User: What surface does this minibinder cover on its target, a maltokinase N-terminal cap domain-containing protein from Micrococcaceae?

Target: MTDPAPCPTGAARFDLTPFERWEAVTLDDVHVGFLHRVLEDGVLTTRMGFAPTPAQRAARGGLPERYLAQTQVGFTPDGGGWAWTTHEDSAGAQRVRIDRERAGIDAAVLPSYAEYLILARVAAAGPLAVDRLEEASPLQGGLRVPRVELRPADAGGSDVRVAVVADGVELGAHLVREGAVVASDWGGGTASTPVADRAAATAGLDAHVVTFAGLPIA

Starting binder: MDEDLKKIAHILGGIDYYFSLIGAPNMSKEKKKAVIKLFKKYLKEAGLPKEEYERLVKKLEEYIS

Folding the sequences together gives this model.
């Protein structure tokens, strides 16, 4: 892997322009969940909920009955860096806050949920290698900050496929078209695509997942 | 989900590791080997007691194989 190209001059590391995005999550092409991303007031909130069907759980060992999670990344006001993260989930994780400076984390470390915000830049500017903070990890042995490579490749037309690679293993990939992520392959038969709104993202899903998607962002 | 698999998922952390873990049994034989090697590395880096590390690695290998 070569050294990544520097960020374009005059651009903050993170574009903090507010947005809201809903995604439908599929497992083996069945709609089983949602992703919800909201950037507002310098905070990116990512909420995920999914529940494999009873048939999928009967056919595949190890699938959860359901999983609900919320992660937040708080950025510095100018978008040049980040200051804190939170994570909580239905698997028993208490809400965990990591303050970057208090924890001694280098400013160049990328919170894994902030990766979404740089995918278009990687698609345009070339490969990037970062130490990535796994803010969802329970921190019994310290912080997990593995090395990750983002590897763009031309995917036909104006499309660029950005692979997420750890130690030569592709975990997943994102398809970028004209500066927007239009599909995500999360590996193992799991994928997500943007949809118009909450109703589309949650149509026909487990009631606990639908209820979670509708809760206010605190 | 089995309690040991939940613990592995929590140690791995991020959304892409979570989905890769639950999907790993459906991967090709070559990809399974690569994923097992990677996840063992991350479990080792978590600083677990040796007996717990060995137990979780065994569970990981049994689940993915």
């Amino acid at each position: 892997m070569t050294d990544p190209a520097p960020c374009p001059t005059g651009a903050a590391r993170f574009d903090l322009t507010p947005f809201e995005r809903w995604e439908a999550v599929t497992l083996d092409d069945v709609h089983v969940g949602f992703l919800h991303r909201v950037l507002e007031d310098g905070v990116l909130t990512t909420r995920m909920g999914f529940a494999p069907t009873p048939a999928q759980r009967a056919a595949r060992g190890g699938l959860p009955e359901r999983y609900l999670a919320q992660t937040q990344v708080g950025f510095t006001p100018d978008g040049g860096g980040w200051a804190w993260t939170t994570h909580e989930d239905s698997a028993g994780a208490q809400r965990v806050r990591i303050d970057r400076e208090r924890a001694g984390i280098d400013a160049a470390v990328l919170p894994s949920y902030a990766e979404y915000l740089i995918l278009a830049r990687v698609a345009a500017a070339g490969p990037l290698a970062v130490d990535r903070l796994e803010e969802a990890s329970p921190l019994q042995g310290g912080l997990r900050v593995p090395r990750v490579e983002l590897r763009p490749a031309d995917a036909g037309g104006s499309d660029v496929r950005v692979a997420v690679v750890a130690d030569g293993v592709e975990l997943g990939a994102h398809l970028v078209r004209e500066g927007a992520v239009v599909a995500s392959d999360w590996g193992g038969g799991t994928a997500s695509t943007p949809v118009a709104d909450r109703a589309a993202a949650t149509a026909g899903l487990d009631a606990h997942v639908v209820t979670f998607a509708g809760l206010p962002i605190a | 989900m089995d309690e040991d698999l939940k613990k592995i998922a929590h140690i791995l952390g991020g959304i892409d590791y979570y989905f890769s873990l639950i999907g790993a049994p459906n991967m090709s034989k070559e990809k399974k080997k690569a994923v097992i090697k990677l996840f063992k590395k991350y479990l080792k880096e978590a600083g677990l007691p040796k007996e717990e590390y060995e137990r979780l690695v065994k569970k990981l290998e049994e689940y993915i194989s």

Advisor: It covers a hydrophobic patch formed by target Leu35, Met48, Phe50, Tyr113 and Trp186, bordered by charged Glu115, Arg132 and Glu134. The binder's helix 2 lies across it, with helices 1 and 3 touching the surroundings. All structures and outcomes here come from computation, not experiment. Each variant is compared with the reference, the best design so far.

User: What do A9N, Y17L and P49S do?

Advisor: Binder Tyr17, in helix 2, hydrogen-bonds to target Glu134 and rests on Leu171, while binder Ala9 and Pro49 have no lasting contacts. The variant is a predicted gain and becomes the reference. Leu17 gives up the hydrogen bond but stays against target Leu171. A smaller hydrophobe may suffice there, though no single mutation can be credited.

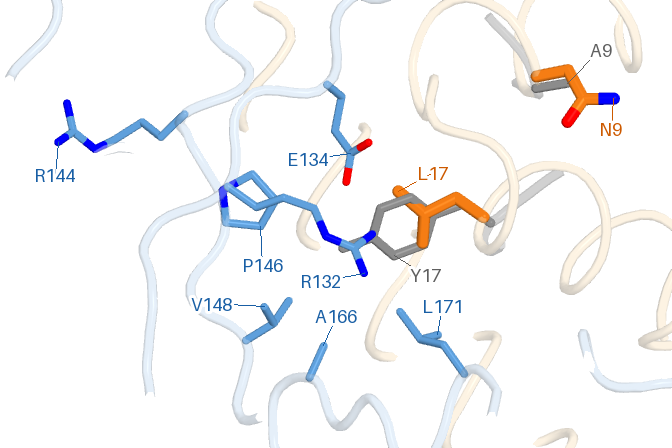
Y17L and A9N are shown with target Glu134, Arg144 and Leu171, with old side chains gray, new ones orange and target residues blue. Only one of the repeated predictions is pictured each time, with dashes for its possible hydrogen bonds; the discussion ignores those that don't recur across predictions.

User: What about E45P with A46K?

Advisor: In helix 3, Glu45 makes no stable contact, and Ala46 shares a backbone hydrogen bond with target Gly142. The pair scores far below the reference. Lys46 only grazes target Gly141, and proline may distort the helix that positioned the bond.

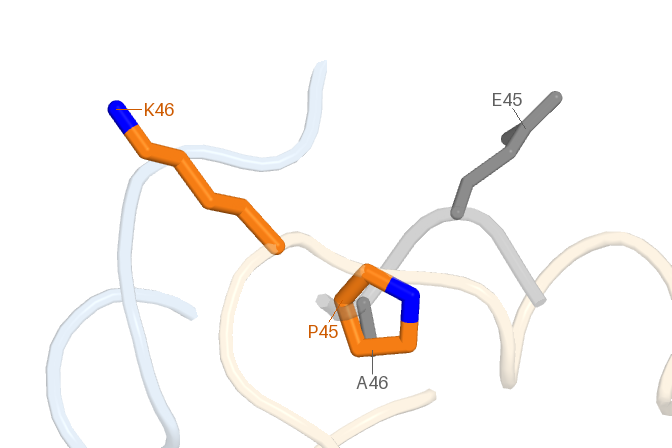
A46K and E45P are shown with the old binder overlaid on the new pose and no target residue close enough to draw.

User: And K6V with I15M?

Advisor: Binder Lys6 has no regular partner, while Ile15 sits among target Leu35, Met48, Tyr113 and Trp186. The calculation favors this variant, making it the reference. Met15 keeps those neighbors, Val6 reaches target Ala91 from helix 1, and a backbone bond from binder Gly13 to target Ala136 replaces one from binder Gly14 to target Glu134. Methionine's flexibility or valine's added contact could be responsible.

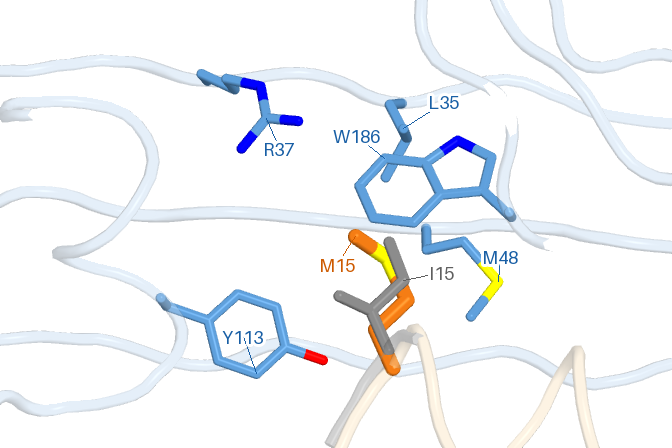
I15M is shown among target Leu35, Met48, Tyr113 and Trp186.

User: How do G23A and Y63R fare?

Advisor: Binder Gly23 brushes target Arg60 and Gly188, and Tyr63, in helix 4, lies against target Gly62. The result is a large predicted loss. Ala23 meets target Gly188 and Arg63 bonds to the backbone of target Gly61, but binder Gly13 loses its bond. The extra methyl or the missing ring may shift the binder.

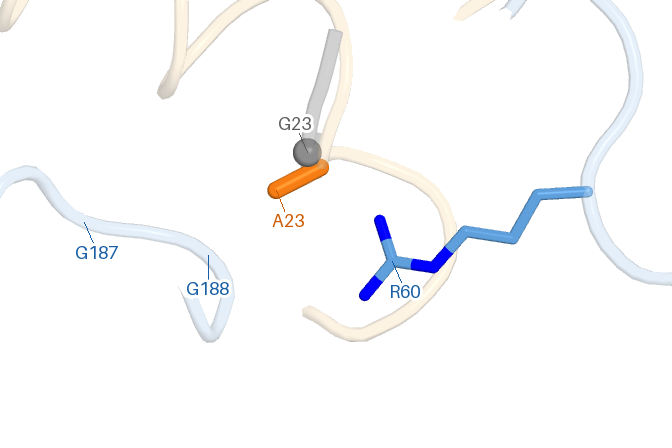
G23A is shown beside target Arg60, Gly187 and Gly188.

User: What happens with H10V and M27V?

Advisor: His10, in helix 1, hydrogen-bonds to target Asp89 and touches Ala91, Leu139 and Gln140. Binder Met27 skims target Gly188. These mutations are predicted to be very harmful. Val10 retains only target Gln140, and Val27 has no lasting contact. Valine's short, nonpolar side chain plausibly loosens helix 1, whose Val6 and Lys7 also lose contacts.

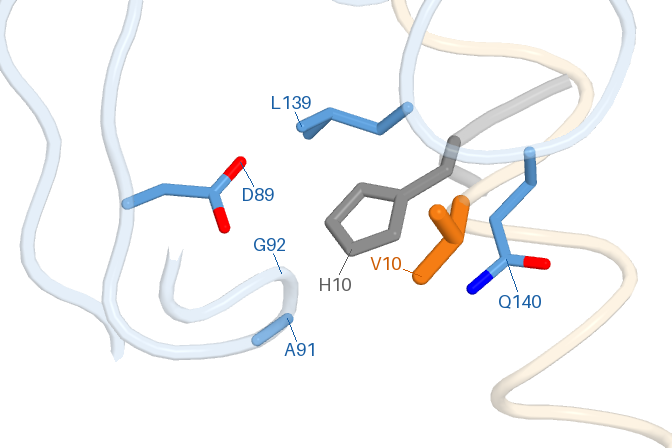
H10V is shown near target Asp89, Ala91, Leu139 and Gln140.

User: And H10K, M15F and L17Y together?

Advisor: Binder His10 bonds to target Asp89, Met15 occupies the hydrophobic patch, and Leu17 touches target Glu134 and Leu171. The combination is strongly disfavored by the calculation. Lys10 forms a salt bridge with target Asp89 and Tyr17 keeps leucine's neighbors, but Phe15 loses target Trp186 and helix 1 sheds packing. The rigid ring may fit the patch less well.

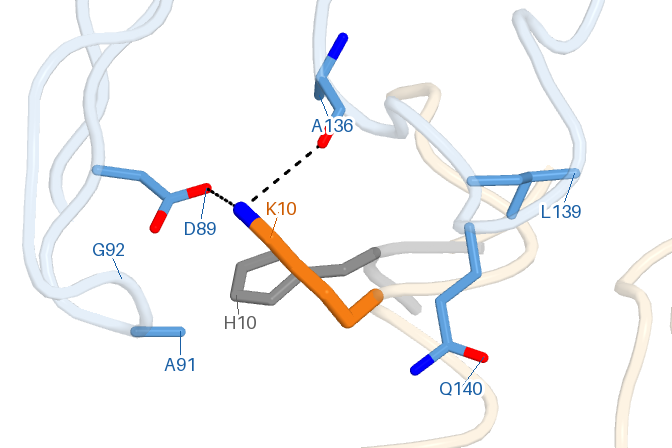
H10K is shown near target Asp89, Ala136 and Gln140.

User: What about D16W and A34Y?

Advisor: Asp16, in helix 2, forms a salt bridge with target Arg132 and touches Leu171 and Trp186, close to like-charged Glu115. Binder Ala34 grazes target Val169. This variant scores far below the reference. Trp16 packs broadly and hydrogen-bonds to target Glu115, while Tyr34 leans on target Val169. The added packing may not repay the lost salt bridge.

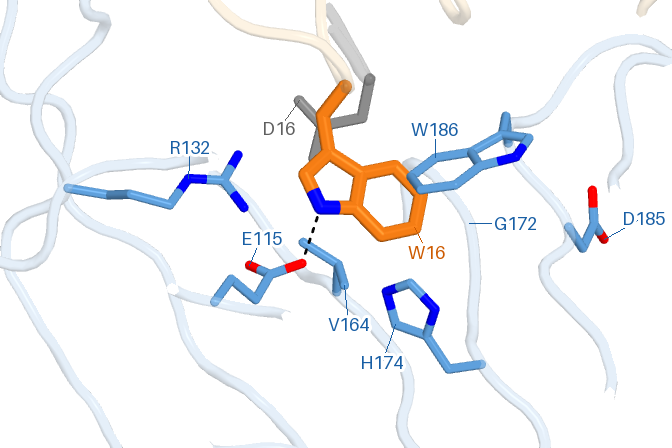
D16W is shown among target Glu115, Arg132, Val164 and Trp186.

User: What do Y18F and S20L do?

Advisor: In helix 2, Tyr18 contacts target Met48, Phe50 and Tyr67, and Ser20 hydrogen-bonds to the backbone of target Leu171. The pair is predicted to be helpful and joins the reference. Phe18 keeps the same partners, Leu20 rests on target Leu171, and binder Met27 reaches target Gly187. Removing hydroxyls probably suits these nonpolar neighbors, though either mutation could dominate.

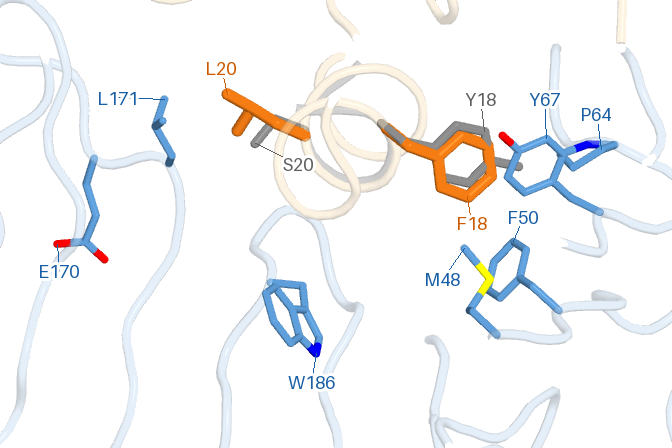
Y18F and S20L are shown with target Met48, Phe50, Tyr67 and Leu171.

User: How about L5I, K41F and Y42F?

Advisor: Binder Leu5 brushes target Gly62. In helix 3, Lys41 forms a salt bridge with target Asp167, and Tyr42 lies on target Arg144 and Pro146. A large predicted loss follows. Ile5 has no stable contact, Phe41 moves to target Pro146, and Phe42 to target Leu143 and Val145. Losing the charge pair may let helix 3 slide.

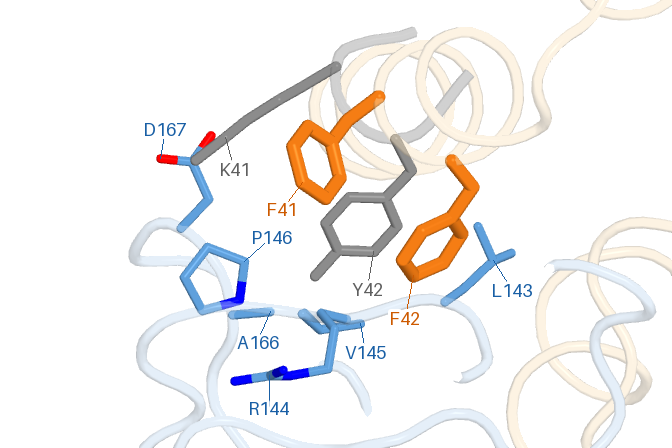
Y42F and K41F are shown near target Leu143, Arg144, Pro146 and Asp167.

User: And M1Y with V6Y?

Advisor: Binder Met1 and Val6 touch target Pro64 and Ala91, respectively. The calculation strongly disfavors the two tyrosines. Both keep those partners, and Tyr1 adds target Gly62 and Leu63, but binder His10 loses its bond to target Asp89. The added bulk may displace helix 1.

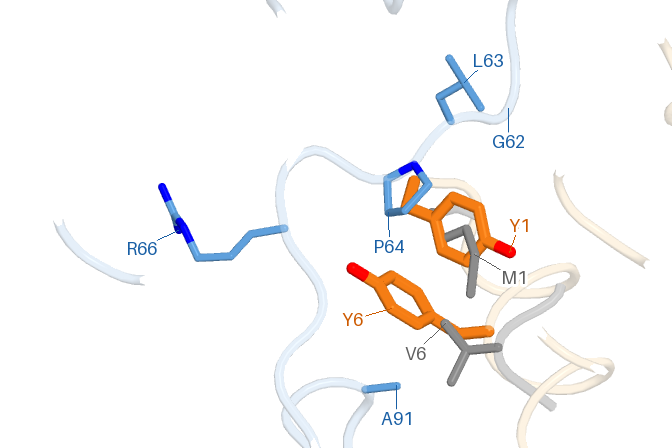
M1Y and V6Y are shown with target Gly62, Leu63, Pro64 and Ala91.

User: What happens with F19L and K31R?

Advisor: Binder Phe19 sits against target Met48, Phe50, Trp186 and Thr190, and binder Lys31 bonds to the backbone of target Glu170. The mutations are predicted to be harmless, scoring about level with the reference, and are not carried forward. Leu19 and Arg31 preserve those contacts, suggesting that both positions tolerate similar chemistry.

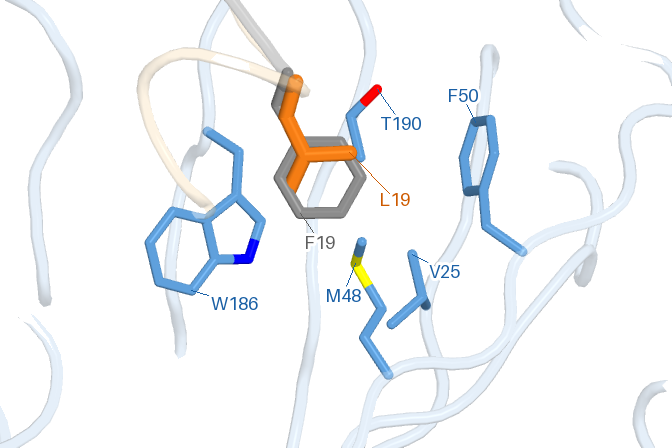
F19L is shown among target Met48, Phe50, Trp186 and Thr190.

User: What about G13D and Y63L?

Advisor: Gly13, in the loop before helix 2, has its backbone bond to target Ala136, and Tyr63 touches target Gly62. The variant falls far below the reference in the prediction. Leu63 keeps that contact and Asp13 also bonds to target Ala136, but its carboxylate sits near target Glu134 and Glu135. Charge repulsion is a likely contributor.

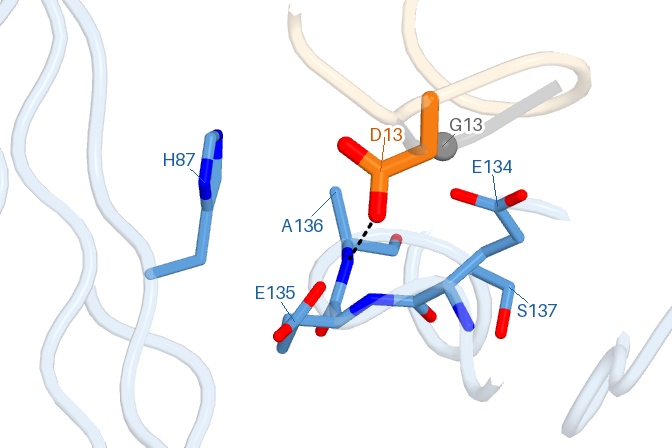
G13D is shown beside target Glu134, Glu135 and Ala136.

User: How do H10K and D16F fare?

Advisor: Binder His10 and Asp16 pair with target Asp89 and Arg132, respectively. Replacing them gives a predicted loss. Lys10 touches target Ala91 and makes a backbone bond to Gln140, while Phe16 meets target Ser112, Tyr113 and Trp186. Both original polar pairings disappear, which probably outweighs the new packing.

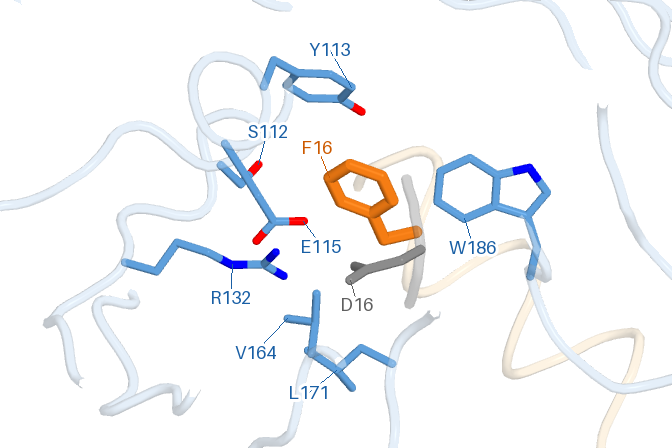
D16F is shown with target Ser112, Tyr113, Arg132 and Trp186.

User: And L17W with L20W?

Advisor: Both binder leucines rest on target Leu171, and Leu17 also touches target Glu134. The tryptophans score below the reference. Yet both pack more widely, with Trp17 hydrogen-bonding to target Glu134 and Trp20 to the backbone of target Leu171. Binder Met27 and Leu38 lose contacts, hinting at crowding, but the contacts do not clearly explain the result.

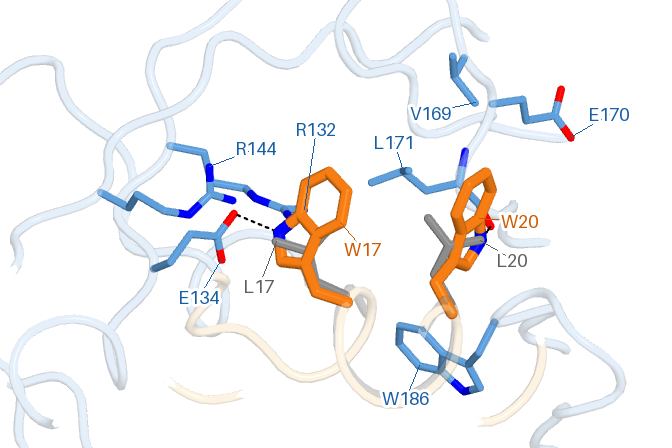
L17W and L20W are shown near target Glu134, Val169 and Leu171.

User: What do D16L, N26D and A34E do?

Advisor: Binder Asp16 pairs with target Arg132, the binder's loop residue Asn26 hydrogen-bonds to target Arg60, and Ala34 skims target Val169. Together the mutations are predicted to be very harmful. Leu16 contacts target Val164, Leu171 and Trp186, and Glu34 meets target Val169. Asp26 gains a salt bridge to target Arg60 but approaches target Asp28. That repulsion and the lost pairing at position 16 may both matter.

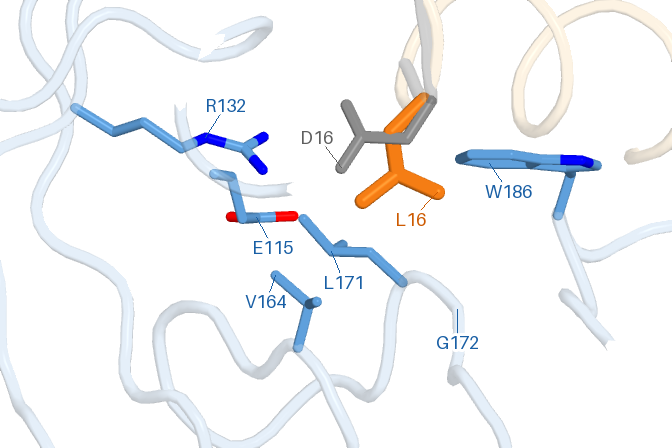
D16L is shown among target Arg132, Val164, Leu171 and Trp186.

User: How about D16F, I22F and Y63K?

Advisor: Binder Asp16 has its salt bridge, Ile22 touches target Phe50 and Leu63, and Tyr63 lies on target Gly62. The calculation gives a large loss. Phe16 touches only target Leu171, Phe22 adds target Pro52, and Lys63 bonds to the backbone of target Gly61. The salt bridge vanishes along with hydrogen bonds from binder Gly13 and Asn26, so lost polar anchoring is a plausible cause.

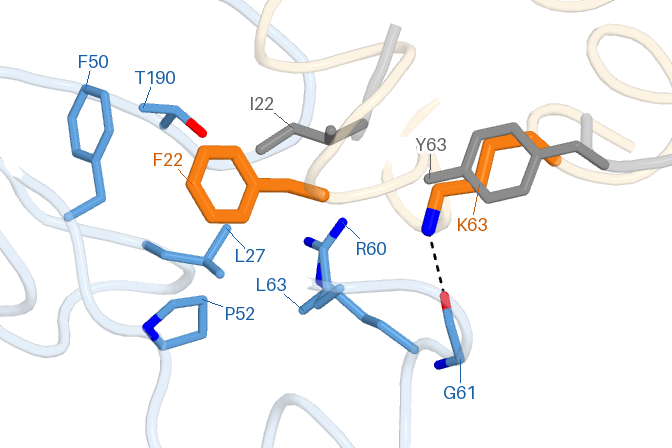
I22F and Y63K are shown with target Phe50, Pro52, Gly61 and Leu63.

User: And I11K, Y42H and A46P?

Advisor: Binder Ile11 touches target Gln140 and makes a backbone bond to Arg144. Binder Tyr42 rests on target Arg144 and Pro146, and Ala46 grazes target Gly141 and Gly142. The variant is disfavored by the calculation. Lys11 keeps the bond but loses the packing, His42 stays by the same partners, and Pro46 hardly reaches the target. Binder Lys7, His10 and Leu12 also lose contacts, suggesting a less settled helix 1.

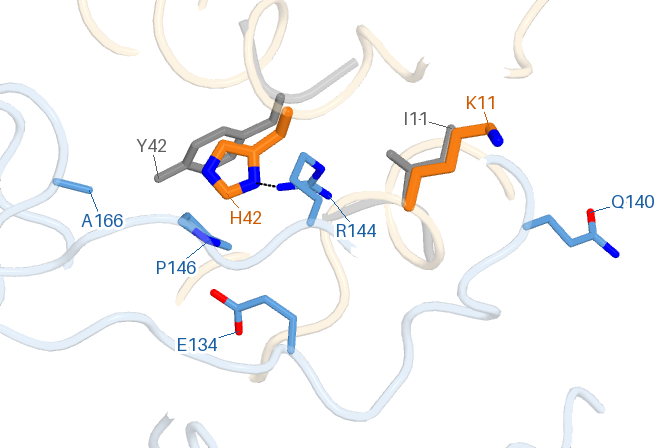
Y42H and I11K are shown near target Gln140, Arg144 and Pro146.

User: Which design is best overall?

Advisor: The one carrying K6V, A9N, I15M, Y17L, Y18F, S20L and P49S. It scores far above the start, and its interface is predicted with confidence.

Final binder: MDEDLVKINHILGGMDLFFLLIGAPNMSKEKKKAVIKLFKKYLKEAGLSKEEYERLVKKLEEYIS

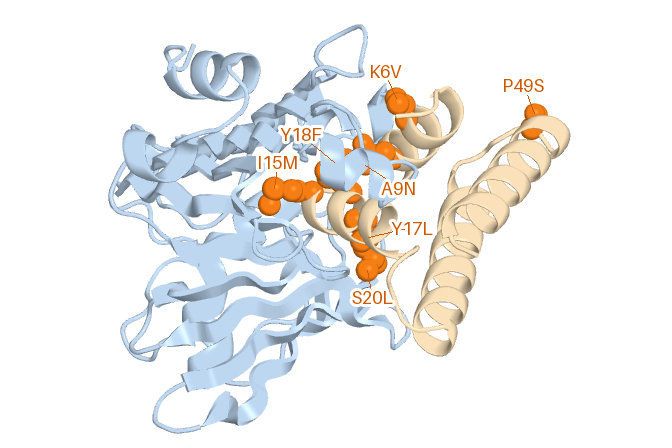
The final complex is shown with the target pale blue, the binder pale orange and side chains that differ from the start as orange spheres.

User: What does this target want from a binder?

Advisor: The predictions favor a hydrophobic helix 2, with Met15, Phe18, Phe19 and Ile22 covering the patch around target Met48 and Phe50, and leucines at 17 and 20 against target Leu171. Leucine also appears acceptable at 19.

Around that core, they favor keeping polar anchors: binder His10 to target Asp89, binder Asp16 to target Arg132, binder Lys41 to target Asp167, and the backbone of binder Gly13 to target Ala136. Binder Val6, Ile11, Tyr42 and Tyr63 supply packing at the edges.

The calculation disfavors variants with hydrophobes at 16, aspartate at 13, prolines in helix 3, paired tyrosines at 1 and 6, or paired tryptophans at 17 and 20, even when they add contacts. Because every variant combines mutations, these preferences for individual positions remain inferences.